The target is the T3SS negative regulator GrlR from Phyllobacterium.

Target sequence: MPNNFREGIYRAEFDTHSMQGIGLVVLRDGRVYGGDTLIYYVGTYSLSGNFITAQVKARPFKGMTSETIASVFGGDENGLELVGEIRGDHISLSGKSQNSLGNDIEIKLNFLHE

Starting minibinder sequence: SNLTKDELMRAQLRAMSINGMRMVLRDMLEREDLSEEEIEARIEEYLEAAQETAPEMVELMMRKLKAQ

The two are predicted to dock like this:
Amino acid sequence: MPNNFREGIYRAEFDTHSMQGIGLVVLRDGRVYGGDTLIYYVGTYSLSGNFITAQVKARPFKGMTSETIASVFGGDENGLELVGEIRGDHISLSGKSQNSLGNDIEIKLNFLHE
Amino acid sequence: SNLTKDELMRAQLRAMSINGMRMVLRDMLEREDLSEEEIEARIEEYLEAAQETAPEMVELMMRKLKAQ
């Protein structure tokens, strides 16, 4: 049986060597979108059994500088490749920027509601 | 005069994220095969959850900005 993956809204906690962050993401119809106070995320995900893979880019809200983007993983063409495991209402993901200095990122998602 | 600089900055960060995300969601969801009612419902669901989490997000950002 598939694990208890639910489409909907998740609280996201992410952690890198240089920063921690909290955001909100939607996982629905193979799409990822969400944001925090200064940047938003867009991407896609795929499921295979209990595993999830995702490709996500971060972009500044209109009218803001791109310096906040560099704090995660560089420019919009460089995105994040994420791999993780679904365990009920919790999803743990990790990954590296494709073209940056190789910073690791850890992400924990906690389901909020559909 | 009674609002501190911190209170004004928090309000601005919250407003920027809410208004910015509303526009992003509308642009993205209009590309889907969804009715206007479904688009509005998905936006409101997201923004309600964002309102519940915003204090925590804003405080984290306030700490980062003050550390500069």
């Amino acid at each position: 049986m598939p694990n208890n993956f639910r489409e909907g809204i998740y609280r996201a906690e992410f952690d890198t060597h240089s920063m921690q962050g909290i955001g909100l993401v939607v996982l629905r119809d193979g799409r990822v979108y969400g944001g925090d106070t200064l940047i938003y995320y867009v991407g896609t995900y795929s499921l295979s059994g209990n595993f999830i893979t995702a490709q996500v880019k971060a972009r500044p809200f209109k009218g803001m500088t791109s310096e906040t983007i560099a704090s995660v993983f560089g420019g919009d063409e460089n995105g994040l490749e994420l791999v993780g495991e679904i365990r009920g209402d919790h999803i743990s993901l990790s990954g590296k920027s494709q073209n940056s200095l190789g910073n690791d990122i850890e992400i924990k998602l906690n389901f909020l509601h559909e | 005069s009674n609002l501190t600089k911190d209170e004004l900055m928090r309000a601005q960060l919250r407003a920027m994220s809410i208004n910015g995300m509303r526009m992003v969601l509308r642009d993205m969801l209009e590309r889907e095969d969804l009715s206007e009612e479904e688009i509005e419902a998905r936006i409101e669901e997201y923004l309600e959850a964002a309102q519940e989490t915003a204090p925590e997000m804003v405080e984290l950002m306030m700490r980062k900005l003050k550390a500069q």

All structures and binding changes described here are computational predictions, not experimental observations.

## Trial 1: Positions 31 and 50

Mutating binder Arg31 to Glu in helix 1 and Ala50 to Ser in helix 2 increases predicted affinity. The old arginine has no stable partner, whereas Glu31 forms a salt bridge with the target's own Arg31 and a hydrogen bond to target Tyr33. Ser50 sits more firmly against target Leu24, and binder Thr53 picks up target Arg11. Charge pairing plausibly helps, though neither mutation is tested alone. Both are carried forward.

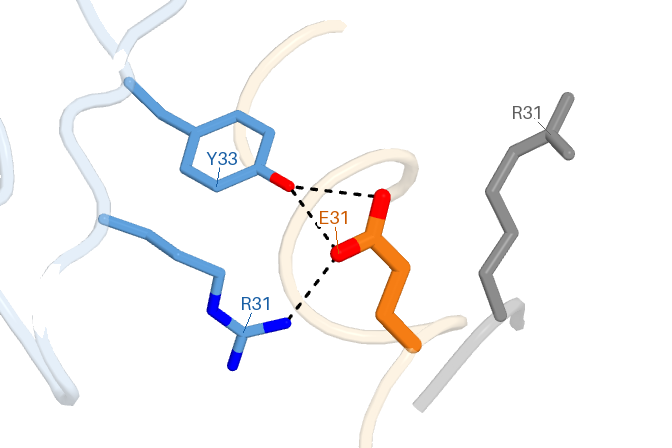
Binder Arg31 to Glu beside target Arg31 and Tyr33, with the old side chain in gray, the new one in orange and target residues in blue. Here and below, any dashes link polar atoms that lie close in one sampled model; the description keeps to bonds found in a majority of the models.

## Trial 2: Positions 17 and 57

With Ser17 to Ala in helix 1 and Met57 to Gln in helix 2, the binder scores below the best design so far. Alanine lacks the hydroxyl that hydrogen-bonds to target Thr37. Met57 spreads over target Ile22, Gly23, Leu24 and Asp36, while glutamine reaches only Ile22, albeit with a hydrogen bond to its backbone. Either loss could matter, and the pair is dropped.

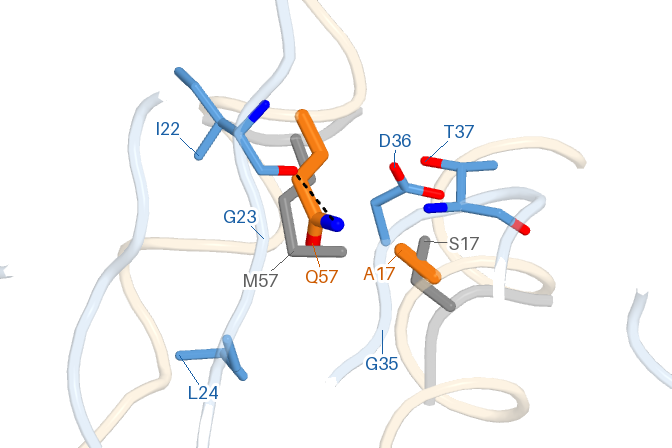
Binder Met57 to Gln and Ser17 to Ala, with target Ile22, Leu24, Asp36 and Thr37.

## Trial 3: Positions 50, 57 and 66

Ser50 to Ala, Met57 to Gln and Lys66 to Asn, all in binder helix 2, make predicted affinity fall sharply. Ala50 only grazes target Leu24, Gln57 retains just target Ile22, and position 66 has no lasting contact either way. The binder also shifts, and its Ser17 loses the hydrogen bond to target Thr37. Thinner packing along helix 2 may allow that movement. Nothing is kept.

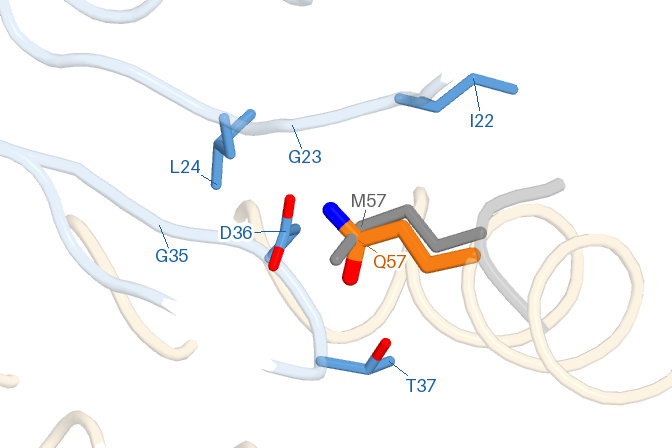
Binder Met57 to Gln near target Ile22, Gly23, Leu24 and Asp36.

## Trial 4: Positions 45 and 46

Glu45 to Asn with Tyr46 to Phe, in helix 2, is strongly disfavored by the calculation. Beforehand, binder Glu45 only brushes target His113, while Tyr46 lies against target Ile9, Val26, His113 and Glu114. The variant cannot be placed reliably, so there are no new contacts to show whether the missing hydroxyl or the missing charge matters. The trial 1 design stays.

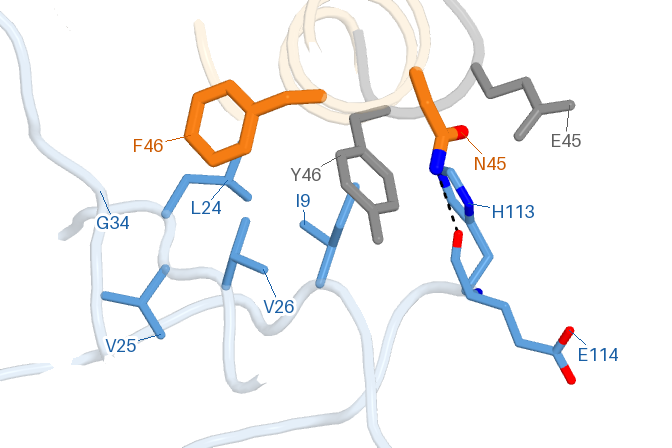
Binder Tyr46 to Phe and Glu45 to Asn, with target Ile9, Val26, His113 and Glu114.

## Trial 5: Positions 24 and 57

A binder carrying Val24 to Arg and Met57 to Arg ranks far worse and is discarded. Val24, on helix 1, normally nestles among target Tyr33, Gly34, Tyr40 and Phe61, and Met57 covers the target strand from Ile22 to Leu24. No dependable binding mode emerges for the variant. Both patches are largely nonpolar, so burying a long, charged side chain in either is probably costly.

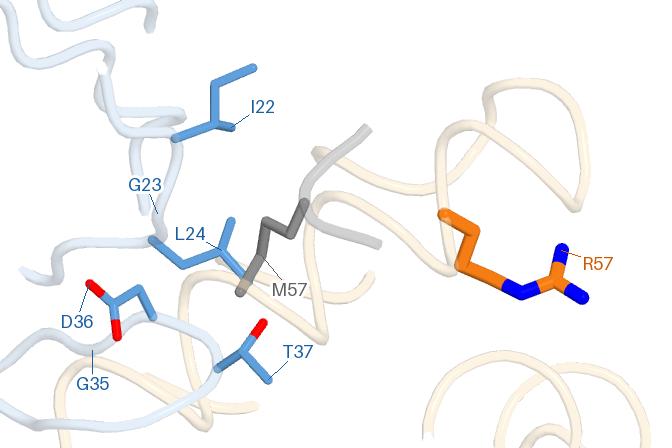
Binder Met57 to Arg, overlaid on the earlier design's pose, near target Ile22, Gly23 and Leu24.

## Trial 6: Positions 45, 49 and 60

Helix 2 takes Glu45 to Asp, Ala49 to Gly and Leu60 to Phe, and predicted affinity decreases greatly. In the best design so far, binder Ala49 rests on target His113, Glu45 skims the same residue, and Leu60 covers target Gly21 and Ile22. Glycine could loosen the helix and phenylalanine could fit the strand poorly, but the variant's placement is too uncertain to tell. None of these is kept.

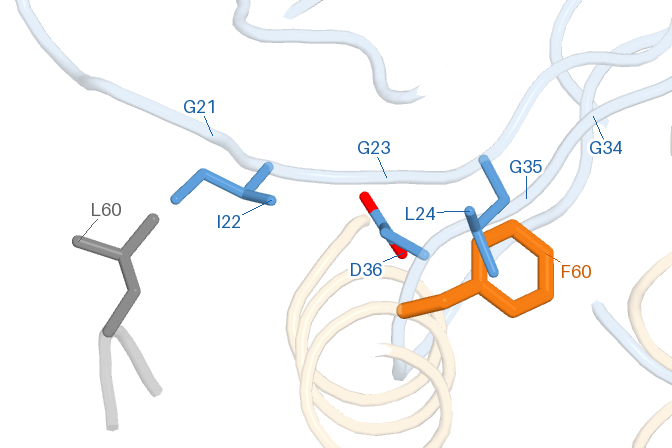
Binder Leu60 to Phe, superimposed on the earlier design's pose, beside target Gly21 and Ile22.

## Trial 7: Positions 50, 54 and 57

Combining Ser50 to Ala, Ala54 to Phe and Met57 to Gln in helix 2 gives a binder that scores far above the best design so far. Ala54 makes no consistent contact, but the phenylalanine ring reaches target Leu24, against which Ala50 also sits. Gln57 trades methionine's broad coverage for contact with target Ile22 and a hydrogen bond to its backbone. Elsewhere, binder Asp27 and Glu45 gain hydrogen bonds to target Tyr40 and His113, respectively.

Trial 3 shares the mutations at 50 and 57, which suggests that covering the hydrophobic Leu24 with Phe54 makes the difference. That trial also changes Lys66, however, so the comparison is imperfect. All three mutations are carried forward.

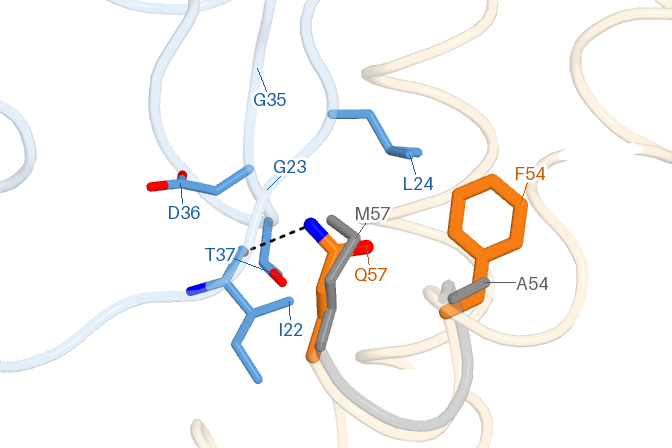
Binder Met57 to Gln and Ala54 to Phe, with target Ile22, Gly23 and Leu24.

## Trial 8: Positions 24, 31 and 46

After Val24 to Arg, Glu31 to Trp and Tyr46 to Asp, predicted affinity falls far below that of the trial 7 design, which stays. The binder gives up the valine in the target's aromatic patch, the glutamate paired with target Arg31, and the ring against target Ile9, His113 and Glu114. Any of these could be responsible, and the model finds no convincing arrangement for the replacements.

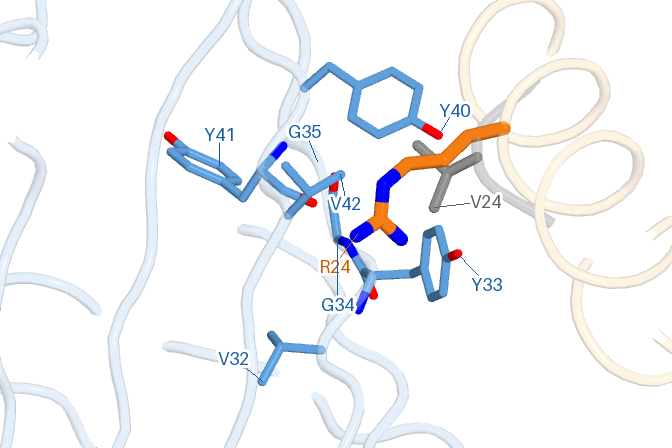
Binder Val24 to Arg, overlaid on the earlier design's pose, near target Tyr33, Gly34 and Tyr40.

## Trial 9: Positions 29 and 64

Leu29 to Tyr in helix 1 and Lys64 to Leu in helix 2 leave predicted affinity about the same. Either residue at binder position 29 merely grazes target Arg28. Leu64 cannot make lysine's hydrogen bond to the backbone of target Gln20, which suggests that this bond contributes little. The mutations are not adopted.

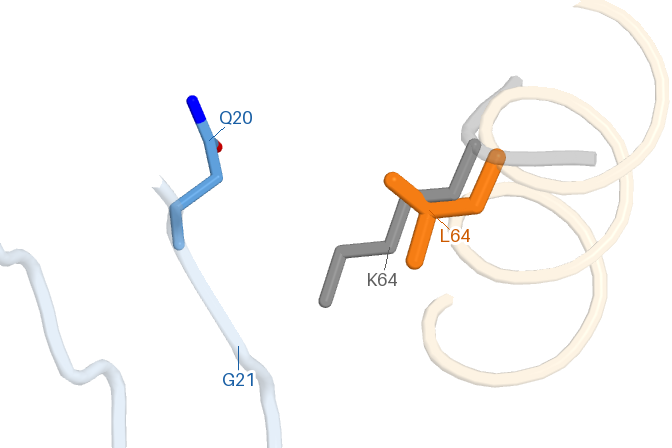
Binder Lys64 to Leu beside target Gln20 and Gly21.

## Trial 10: Positions 56 and 61

With Glu56 to Gln and Met61 to Gln in helix 2, the binder ranks roughly level with the best design so far. At 56, a hydrogen bond to target Arg11 replaces the salt bridge, and contact with target Ile22 goes. Gln61 keeps target Thr37 but loses Leu38. Binder Tyr46 gains a hydrogen bond to target Arg28, so small gains and losses may cancel. Neither mutation is kept.

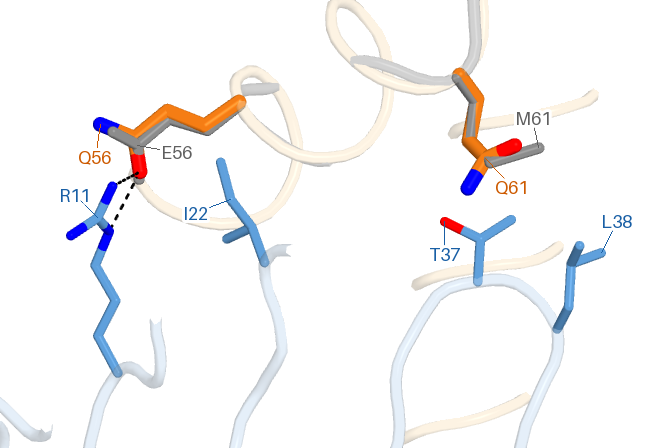
Binder Met61 to Gln and Glu56 to Gln, with target Arg11, Ile22, Thr37 and Leu38.

## Trial 11: Positions 53, 57 and 60

Thr53 to Ser, Gln57 to Phe and Leu60 to Phe are together heavily disfavored by the calculation and are dropped. The smaller Ser53 only brushes target Leu24, where threonine sits snugly. Phe57 covers more of the target strand but forfeits the hydrogen bond to the Ile22 backbone, and Phe60 loses touch with Ile22. Extra aromatic bulk on helix 2 is apparently no general recipe.

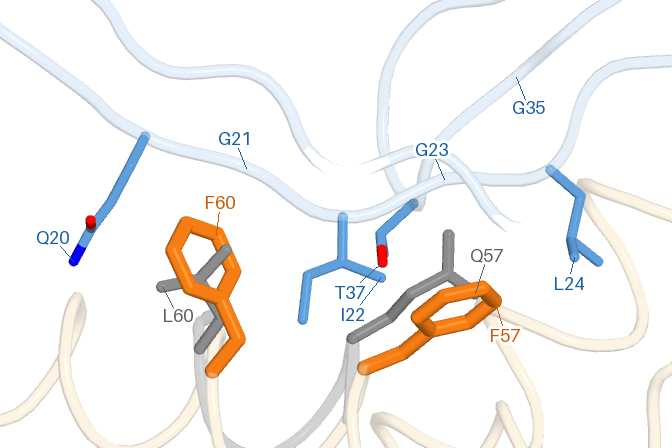
Binder Gln57 to Phe and Leu60 to Phe along target Gln20 through Leu24.

## Trial 12: Positions 32 and 53

When Glu32 to Pro in the binder's loop joins Thr53 to Glu, predicted affinity decreases. Glu53 keeps target Leu24 and adds a salt bridge to target Arg11. Proline removes a salt bridge to target Arg28, along with an unfavorable approach to target Asp29. Binder Glu31 also loses its hydrogen bond to target Tyr33, perhaps because proline reshapes the loop. The pair is set aside.

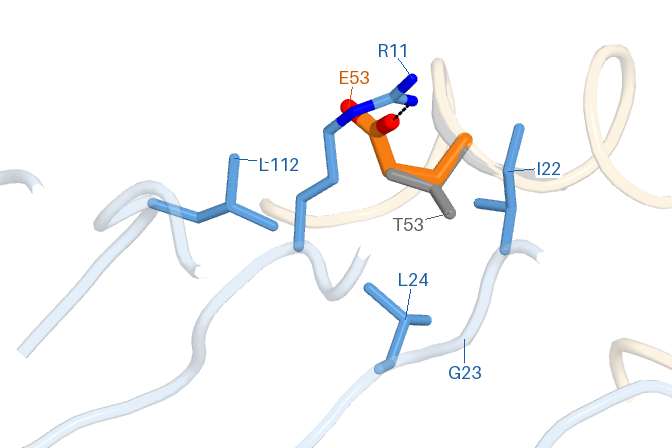
Binder Thr53 to Glu near target Arg11, Leu24 and Leu112.

## Trial 13: Positions 31, 50 and 56

Glu31 to Gln, Ala50 to Gly and Glu56 to Asp produce no clear change in predicted affinity and are not retained. Binder Gln31 hydrogen-bonds to target Arg31 and Tyr33, so a neutral polar group may serve about as well as the salt bridge. Gly50 has lighter contact with target Leu24 than alanine does, and the shorter Asp56 still pairs with target Arg11.

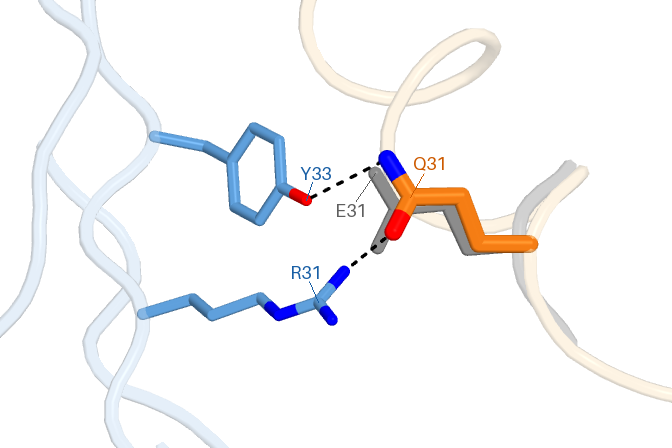
Binder Glu31 to Gln beside target Arg31 and Tyr33.

## Trial 14: Positions 27 and 53

The variant with Asp27 to Tyr in helix 1 and Thr53 to Ile scores far below the best design so far. Tyr27 lies against target Tyr33 and Tyr40 but lacks aspartate's hydrogen bond to Tyr40. Ile53 extends beyond target Leu24 to Arg11 and Gly23, while binder Phe54 loses Leu24, possibly crowded out by its larger neighbor. Both mutations are dropped.

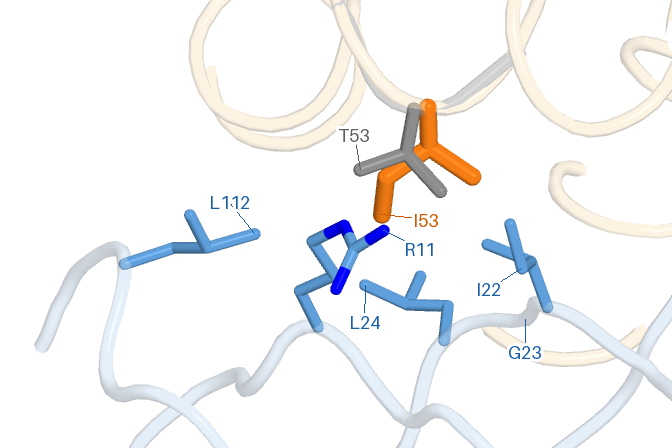
Binder Thr53 to Ile with target Arg11, Gly23 and Leu24.

## Trial 15: Positions 27 and 53 again

Asp27 to Val with Thr53 to Arg ranks far worse and is discarded too. Valine cannot reproduce the hydrogen bond to target Tyr40. Arginine replaces a compact residue on target Leu24 and would bring positive charge near target Arg11. These are chemical inferences, since the variant has no trustworthy modelled position.

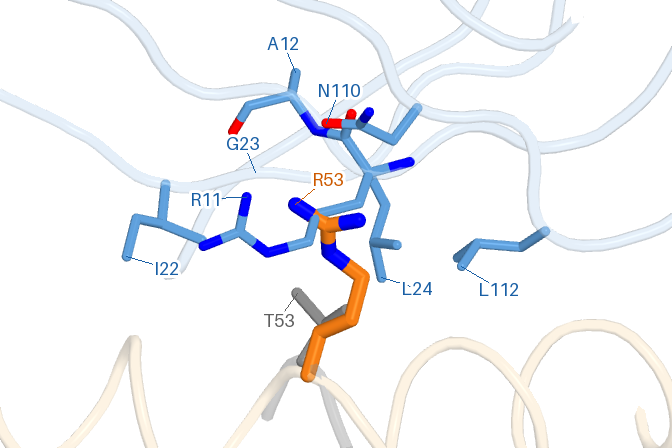
Binder Thr53 to Arg, placed on the earlier design's pose, near target Arg11, Leu24 and Leu112.

## Trial 16: Positions 23, 45 and 50

With Met23 to Trp in helix 1, plus Glu45 to Ser and Ala50 to Leu, predicted affinity falls steeply. Trp23 loses methionine's contact with target Phe61, Ser45 loses the hydrogen bond to target His113, and Leu50 hardly meets target Leu24 despite its size. The binder moves, separating its Met16 and Ser17 from target Thr37. The larger side chains may not fit the earlier arrangement, and nothing is carried forward.

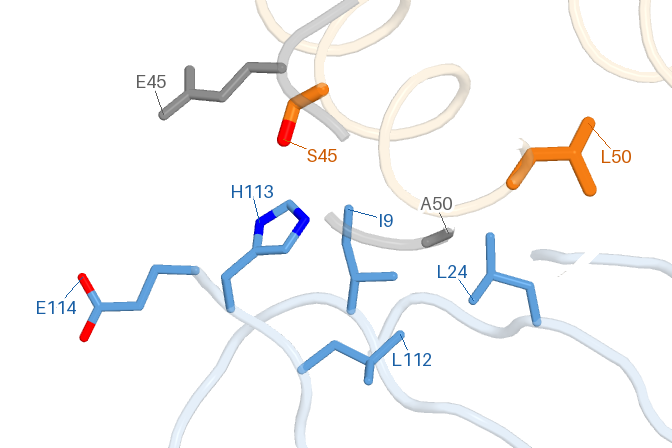
Binder Glu45 to Ser and Ala50 to Leu, with target Ile9, Leu24 and His113.

## Trial 17: Positions 21 and 46

Met21 to Val in helix 1, paired with Tyr46 to Asn, is strongly disfavored by the calculation. Valine still touches target Leu24, but Asn46 holds only target Ile9, giving up His113 and Glu114. Binder Val24 also loses target Phe61, and binder Glu32 its salt bridge to target Arg28. Losing the broad ring is a plausible cause, though valine may contribute. Neither is kept.

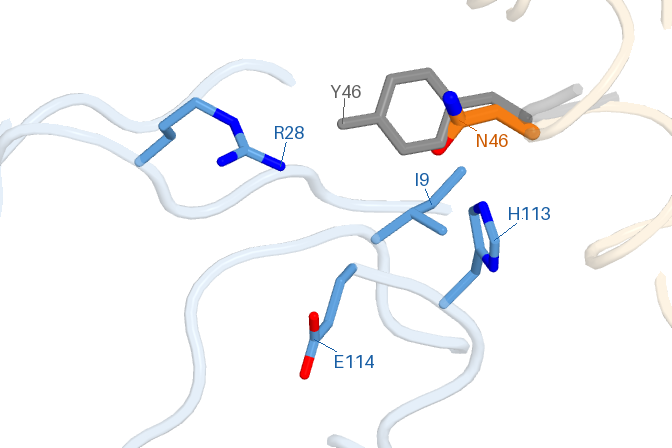
Binder Tyr46 to Asn near target Ile9, Arg28, His113 and Glu114.

## Trial 18: Positions 56 and 60

Glu56 to Asp and Leu60 to Val leave the ranking essentially unchanged. Binder Asp56 again preserves the salt bridge to target Arg11. Val60 gives up target Gln20 and Gly21 but stays on Ile22, which may be the more useful contact. The best design so far is retained.

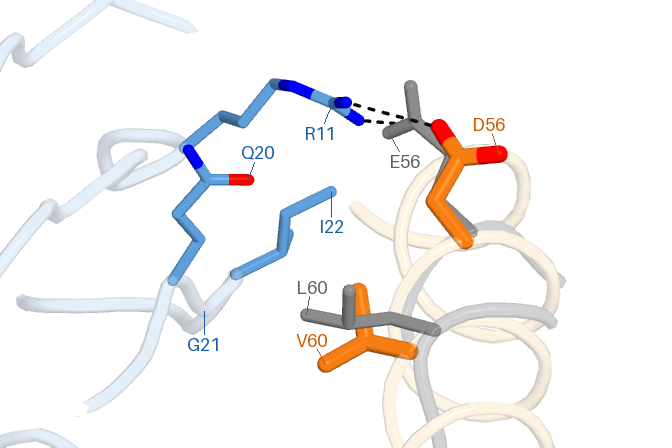
Binder Leu60 to Val and Glu56 to Asp, with target Arg11, Gln20, Gly21 and Ile22.

## What the predictions favor

The overall best is the trial 7 design, which ranks far better than the start. It carries Arg31 to Glu, Ala54 to Phe and Met57 to Gln, with position 50 back at alanine.

Final sequence: SNLTKDELMRAQLRAMSINGMRMVLRDMLEEEDLSEEEIEARIEEYLEAAQETFPEQVELMMRKLKAQ

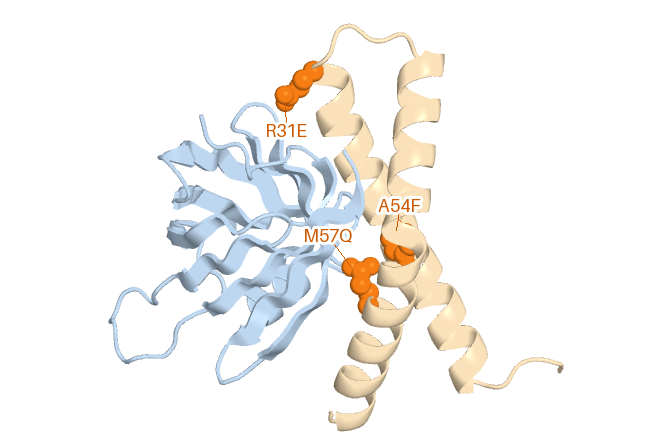
The final complex, with the target in pale blue, the binder in pale orange and side chains that differ from the start as orange spheres.

Every trial changes several residues, so preferences at single positions are inferences. On helix 2, the predictions favor covering target Leu24 with an aromatic ring at binder position 54, alongside a small residue at 50 and threonine at 53. In that setting, Gln57 suits the backbone of target Ile22, and leucine or valine at 60 rests on the same residue. Binder Tyr46 and Glu45 engage the region around target His113, and every variant replacing either ranks far worse.

On helix 1, the predictions favor compact, nonpolar Val24 among target Tyr33, Tyr40 and Phe61, with polar partners around it: Ser17 for target Thr37, Asp27 for target Tyr40, and glutamate or glutamine at 31 for target Arg31 and Tyr33. Binder positions 29, 61 and 64 look more tolerant, as does 56 among residues that can bond to target Arg11.

The changes to avoid, by these predictions, are arginine at binder positions 24, 31, 53 or 57, phenylalanine at 57 or 60, proline at 32, and extra bulk at 50 or 53 that could disturb the fit around target Leu24.